# A Minibinder for Bacterial Ureidoglycolate Hydrolase, Edit by Edit

Target, ureidoglycolate hydrolase from Bacteria: MHNVKVEPLTVEAFEPYGDVLTLPTSAGRTYYNDALENLRKEANPSLSLSLREPSPALPLQATMLERHEYSSQTFIPIEAEQYLVVVAPHLPDGGPDVMQARAFLAKGDQGVTYRANTWHHGMTVFGRPACFAVFMWATGGEGDEDFVEVEPFNVLPNQERFTL

Starting design, a 71-residue minibinder: GKEEMEEIRERYRRRMQLLEQAFDSLLEYAEENGGGNAEKNKEYIREMMERLMQLIEKNFEQRMKEAEKEQ

A model of the two together, with the target as the first chain:
Amino acid sequence: MHNVKVEPLTVEAFEPYGDVLTLPTSAGRTYYNDALENLRKEANPSLSLSLREPSPALPLQATMLERHEYSSQTFIPIEAEQYLVVVAPHLPDGGPDVMQARAFLAKGDQGVTYRANTWHHGMTVFGRPACFAVFMWATGGEGDEDFVEVEPFNVLPNQERFTL
Amino acid sequence: GKEEMEEIRERYRRRMQLLEQAFDSLLEYAEENGGGNAEKNKEYIREMMERLMQLIEKNFEQRMKEAEKEQ
């Protein structure tokens, strides 16, 4: 079974998949427009609140990925401590390349925008229940979501045992 | 304690800042890419933002009340 170790969520590492939204450290305004995208004229802005119950601690076995083929999707943690972001690039046929999947452990003061058509795992949180504001463009119908079963892979914590 | 309530308050301030930045980006995108729908989309986004801010404020107030009871 393929294994993926988590890494910190950083702008540089996440760039192929989207933007990482962070609080400014000085006066001013930062725009996170690079990954925002709506590919369907008939789609409307959609805002929702998503409450996520915590999952067991890592490791996680991932068996399903999803994408929003025609829209970027933004997650802003309203109440979260840590959450898991898992992404995969595309195979030549457009499906998810799980052998190249990456997993990031995000802090509760980081948001993300997935680029349109980015394969990702459903938002997974740890510890306590979490709430996210979620933005995307949607029609309410076909094309809003695409779910596929994948060859299972594990997402592992990025720590070695110190004691036995 | 007073320190615990301060942490909850600061966490919500940071979340609100992050959310505001996201909304600013959505409004700018709608202006640049909306074509004939630009103003309609911006108005929709503003309305959703306003309603979301109200819901978040209620959630924050509830969390503060819960933290106060744990005193």

Every structure and every change in binding described here was computed, not measured in a laboratory.

## R63->Q

The first variant carried the edit R63->Q, in the binder's second helix. Predicted affinity was about unchanged, so the starting design remained the working design. Neither version could be placed on the target with confidence, so no contact could be compared. The edit removed a positive charge and kept a polar side chain, but what that meant at the interface stayed unknown.

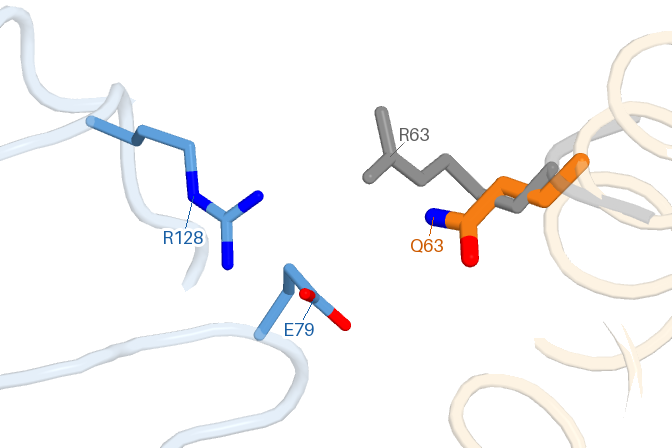
Close-up of R63->Q near target residues E79 and R128, with the old side chain in gray, the new one in orange and the target's residues in blue. In every panel, a dashed line is a polar contact in that particular model; the text counts only contacts that most of the models share.

## A22->T/S25->M

This variant made two edits in the first helix, A22->T and S25->M. Together they were disfavored by the calculation, and the working design stayed as it was. Both new side chains are larger than the old ones, and S25->M also swaps a polar group for a greasy one. Without a dependable pose before or after, the contacts could not explain the result, nor could the two edits be told apart.

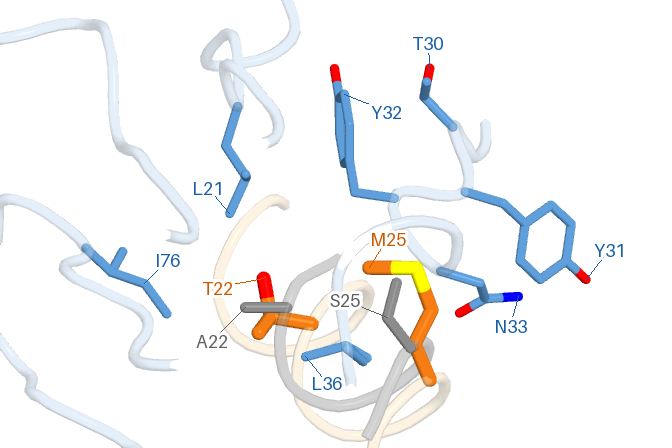
Close-up of A22->T and S25->M near target residues L21, T30, Y31, Y32, N33, L36 and I76.

## M48->Q

Here the edit was M48->Q, in the middle of the second helix. Predicted affinity was far higher, and the variant became the working design. The starting design had no reliable pose, so what M48 did is unknown. In the new model, Q48 lay against the target's L47. The amide may suit a position that is only partly covered, while the rest of the side chain can still rest on leucine.

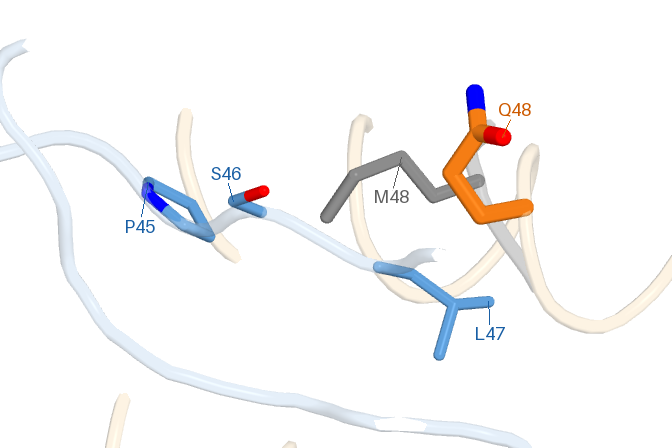
Close-up of M48->Q near target residues P45, S46 and L47.

## N59->I

The next edit, N59->I, sat further along the second helix. It was predicted to be helpful, and it was carried forward. N59 had made no lasting contact with the target, and I59 only grazed the target's I78 and E79. More changed at a distance: the binder's F23 now packed on I76, and its Y44 and L52 on L47. A greasy side chain at the edge of a greasy patch is a plausible benefit, but the direct contact was too slight to account for the gain by itself.

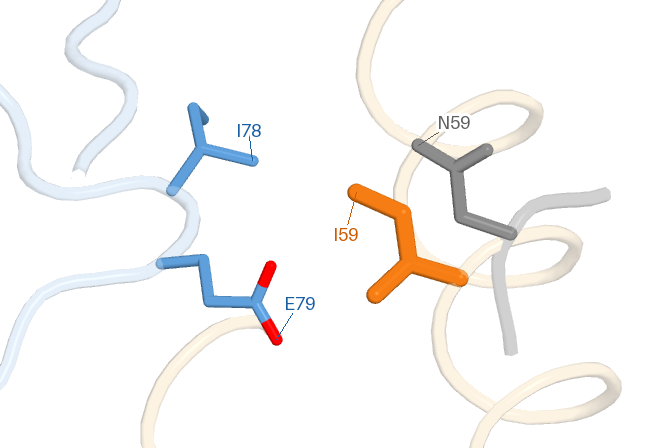
Close-up of N59->I near target residues I78 and E79.

## Q48->V

This variant returned to position 48 with Q48->V. Predicted affinity was far lower, so Q48 was kept. V48 still touched the target's L47, but contacts elsewhere fell away: F23 lost I76, and Y44 lost both S46 and L47. A new contact between the binder's D24 and the target's R29 did not make up for them. Valine is shorter than glutamine and has no polar group, so it may have supported this part of the interface less well.

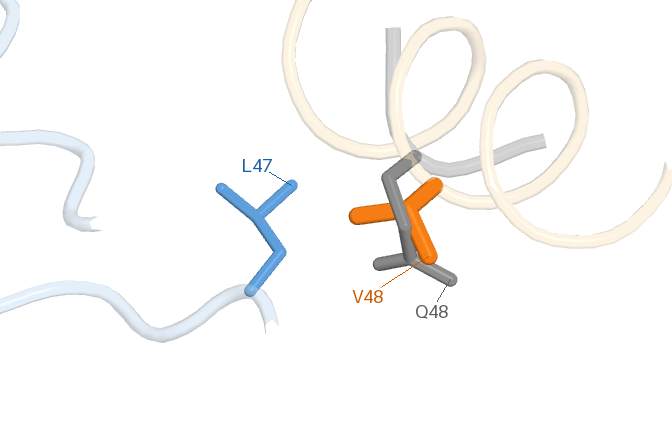
Close-up of Q48->V near target residue L47.

## L26->I

L26->I exchanged one greasy side chain for another of the same size in the first helix. The calculation put it level with the working design, which was left unchanged. Both L26 and I26 packed on the target's L36 and F135, which fits the even result. Elsewhere the changes were mixed: R15 gained D109 and I45 gained P45, while Y44 lost its contacts with S46 and L47.

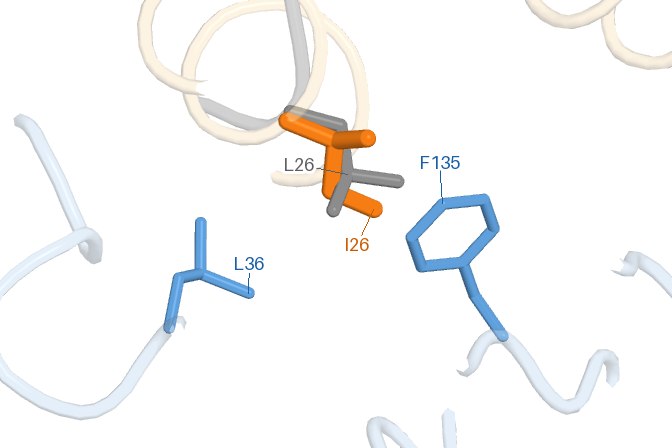
Close-up of L26->I near target residues L36 and F135.

## Q48->N

Q48->N kept the amide but shortened the side chain that carries it. The edit was predicted to be harmful, and Q48 stayed. N48 still packed on the target's L47, so the listed contacts do not explain the drop. Reach is one possible reason: asparagine has the same polar group as glutamine, but holds it closer to the helix.

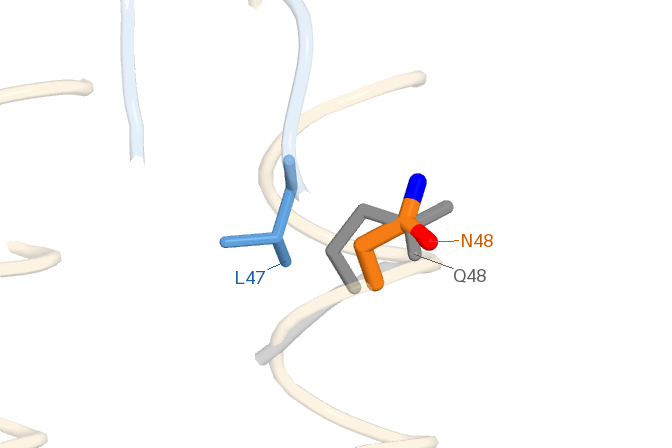
Close-up of Q48->N near target residue L47.

## R15->H/Y29->W

Two edits in the first helix came together here, R15->H and Y29->W. Predicted affinity was far lower, and neither was kept. R15 had packed on the target's I78, and its side chain had hydrogen-bonded to the backbone of G108. H15 bonded to the backbone of P77 instead. W29 kept the contacts of Y29 with L36, E37 and W137 and added N33 and N38, but its hydrogen bond moved from the backbone of N38 to that of L36. F23 also lost I76. Histidine's shorter reach may have mattered, but the pair cannot be separated.

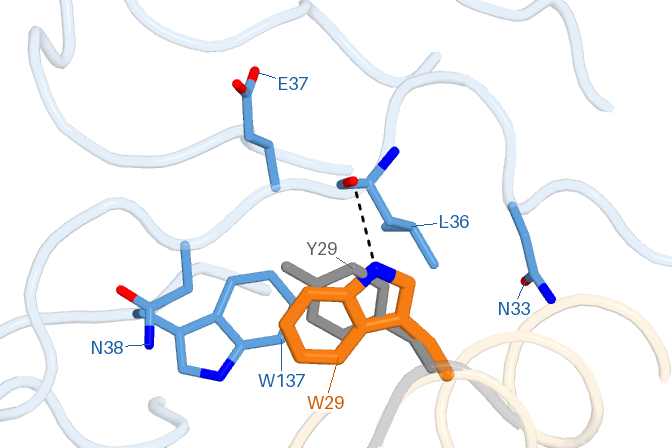
Close-up of Y29->W near target residues N33, L36, E37, N38 and W137.

## L26->K/N37->Q

This variant combined L26->K in the first helix with N37->Q near the start of the second. The pair was strongly disfavored by the calculation, and the working design stood. L26 had packed on the target's L36 and F135, whereas N37 had only brushed the target's K41. With both edits in place, the model no longer settled on a dependable pose. A charged lysine is a poor match for a greasy pocket, which makes it the likelier cause, though N37->Q was not tested alone.

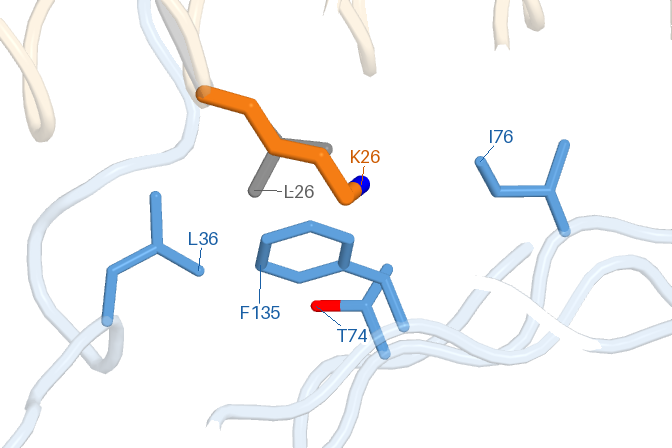
Close-up of L26->K, laid onto the earlier design's pose, near target residues L36, T74, I76 and F135.

## S25->D

S25->D placed a negative charge in the first helix. Predicted affinity was lower, and S25 was retained. On paper the edit added contacts: D25 formed a salt bridge with the target's R29, kept the hydrogen bond to the backbone of Y32, and touched Y31 and N33 as well. The binder's E28 also paired with R29. Yet L18 lost P77 and F23 lost I76. The new charge pairs may not have repaid the loss of greasy packing.

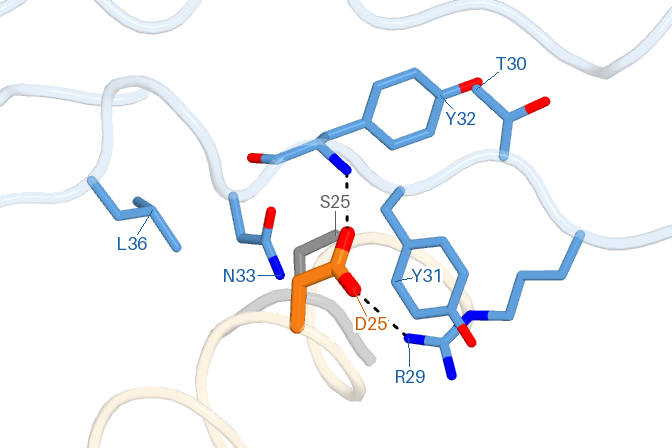
Close-up of S25->D near target residues R29, T30, Y31, Y32, N33 and L36.

## Q21->N/F23->I

Q21->N and F23->I were made together in the first helix. The variant was predicted to be harmful, and both original residues were kept. Q21 had packed on the target's P24 and Y32 and hydrogen-bonded to Y32; N21 kept only the packing on Y32. F23 had packed on I76, while I23 merely skimmed L47. Both replacements are smaller and gave up contacts, so either or both may have been responsible.

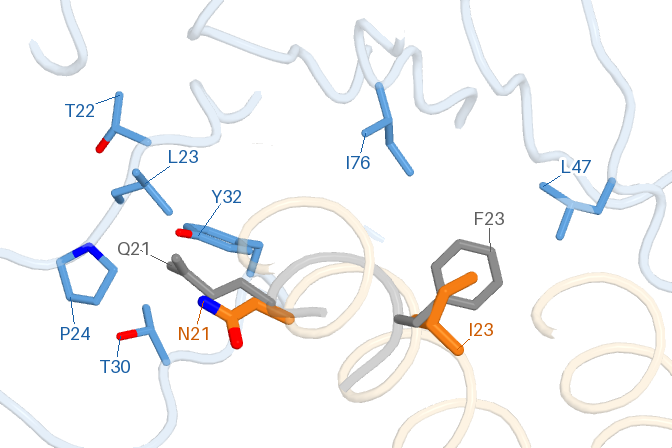
Close-up of Q21->N and F23->I near target residues T22, L23, P24, T30, Y32, L47 and I76.

## D24->E

D24->E kept the negative charge but lengthened the side chain. It was predicted to be harmless, with no clear change, and the working design was not replaced. D24 had formed a salt bridge with the target's R29, while E24 made no lasting contact. R15 also lost I78. That the result held level suggests this salt bridge contributed little to predicted affinity.

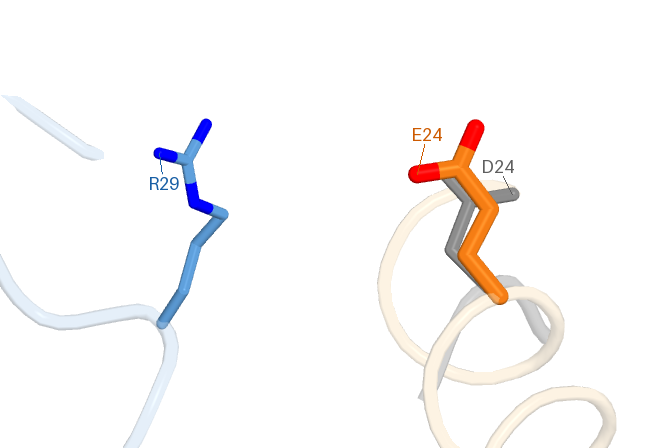
Close-up of D24->E near target residue R29.

## N41->D/I45->L

Two edits in the second helix, N41->D and I45->L, were tried as a pair. Predicted affinity was higher, and both were carried forward. The direct contacts hardly changed: residue 41 packed on the target's P45 before and after, and residue 45 on F135. Elsewhere, Y12 gained a hydrogen bond to E79 and R15 lost I78. Leucine may simply have fitted against F135 better than isoleucine, but neither edit can claim the gain alone.

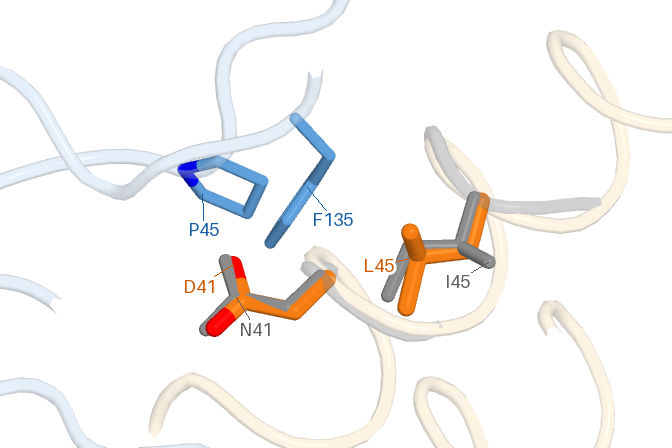
Close-up of N41->D and I45->L near target residues P45 and F135.

## L45->Y

L45->Y put a large aromatic side chain at the position just changed. The edit was strongly disfavored by the calculation, and L45 stayed. Y45 kept F135 and added the target's P45, and R15, L18 and E28 gained contacts too. Against that, Y12 lost its hydrogen bond to E79, F23 lost I76 and Y44 lost S46. Tyrosine's bulk may have disturbed the packing around it.

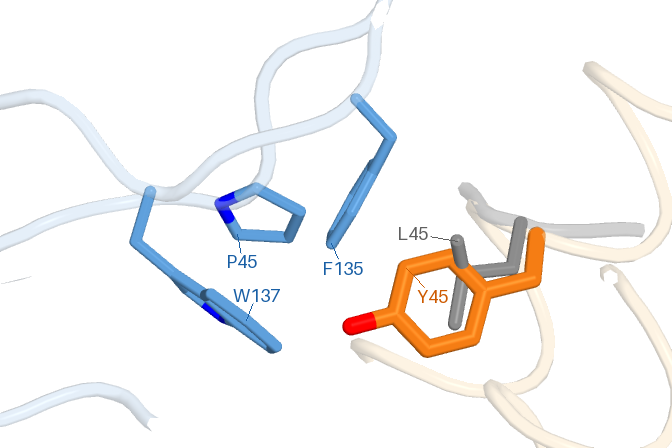
Close-up of L45->Y near target residues P45, F135 and W137.

## R15->Y/L26->V

This variant paired R15->Y with L26->V, both in the first helix. Predicted affinity was far lower, and the working design was kept. R15 had packed on the target's G108 and D109 and hydrogen-bonded to the backbone of G108. Y15 still bonded there, and to the backbone of A80, but packed on I78 and E79 instead. V26 held the same partners as L26. Y12, F23 and Y44 each lost a contact. Losing a positive charge near D109 may have hurt, though L26->V cannot be ruled out.

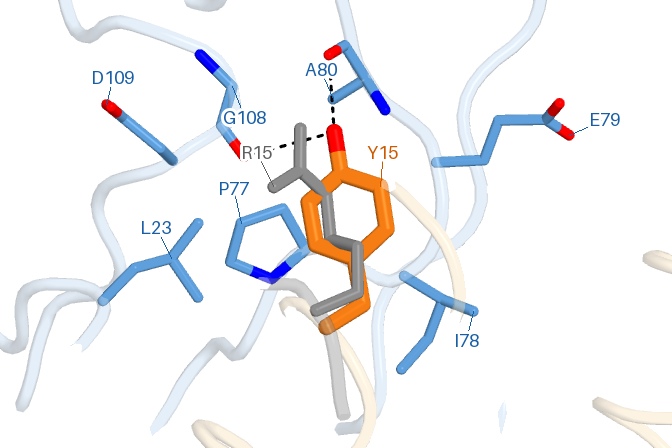
Close-up of R15->Y near target residues L23, P77, I78, E79, A80, G108 and D109.

## L55->I

L55->I changed only the shape of a greasy side chain in the second helix. The edit was predicted to be harmful, and L55 remained. L55 had packed on the target's L49 and I78; I55 just grazed L49 and lost I78. The two side chains are equal in size, so the different branching probably explains the poorer fit.

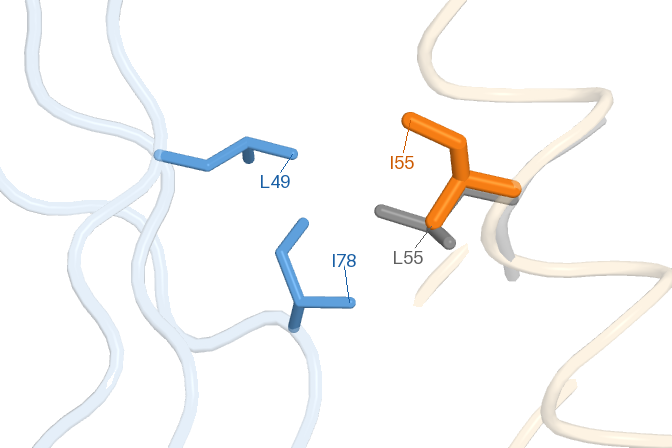
Close-up of L55->I near target residues L49 and I78.

## S25->Y

S25->Y replaced a small side chain with a large aromatic one. Predicted affinity was far lower, and S25 was kept. S25 had packed on the target's Y32, but with Y25 the model lost its dependable pose. The likeliest reason is size: there may be little room for a bulky group here.

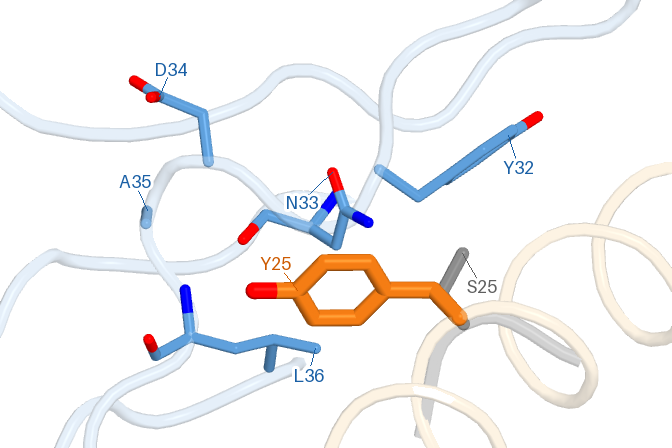
Close-up of S25->Y, laid onto the earlier design's pose, near target residues Y32, N33, D34, A35 and L36.

## The final design

The best design carried M48->Q, N59->I, N41->D and I45->L. Its predicted affinity was far higher than that of the starting design, and its modelled pose was confident.

Final design: GKEEMEEIRERYRRRMQLLEQAFDSLLEYAEENGGGNAEKDKEYLREQMERLMQLIEKIFEQRMKEAEKEQ

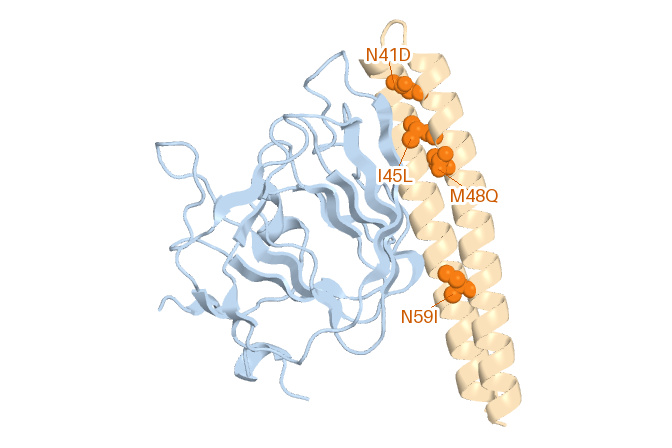
The whole final complex, with the target in pale blue, the binder in pale orange and the side chains that differ from the start as orange spheres.

## What this target wants from a binder

The predictions favored two helices that covered a largely greasy surface and placed polar groups at chosen points.

In the first helix, L18, L19, A22 and F23 packed around the target's L21, P77 and I76, and L26 filled a spot between L36 and F135. Position 26 accepted isoleucine, while lysine did badly in a paired variant. Y29 combined aromatic packing on L36 and W137 with a hydrogen bond to the backbone of N38. Position 25, beside Y32, favored a small serine: aspartate was worse and tyrosine far worse.

In the second helix, position 48 favored a side chain both long and polar. Glutamine did better than methionine, valine or asparagine. Leucine was favored over isoleucine at position 55 and over tyrosine at position 45. Y44 and L52 covered L47, and I56 packed on I78.

Charge seemed to help most near D109, where R14 formed a salt bridge and R15 sat close by. Both replacements of R15 did badly, but each came with another edit. R63 paired with E79 in the final model, yet its one replacement was level and was tried before any dependable pose existed.

The predictions advised against bulk at positions 25 and 45, against a charge facing L36 and F135, and against counting on salt bridges to R29, which brought no clear gain.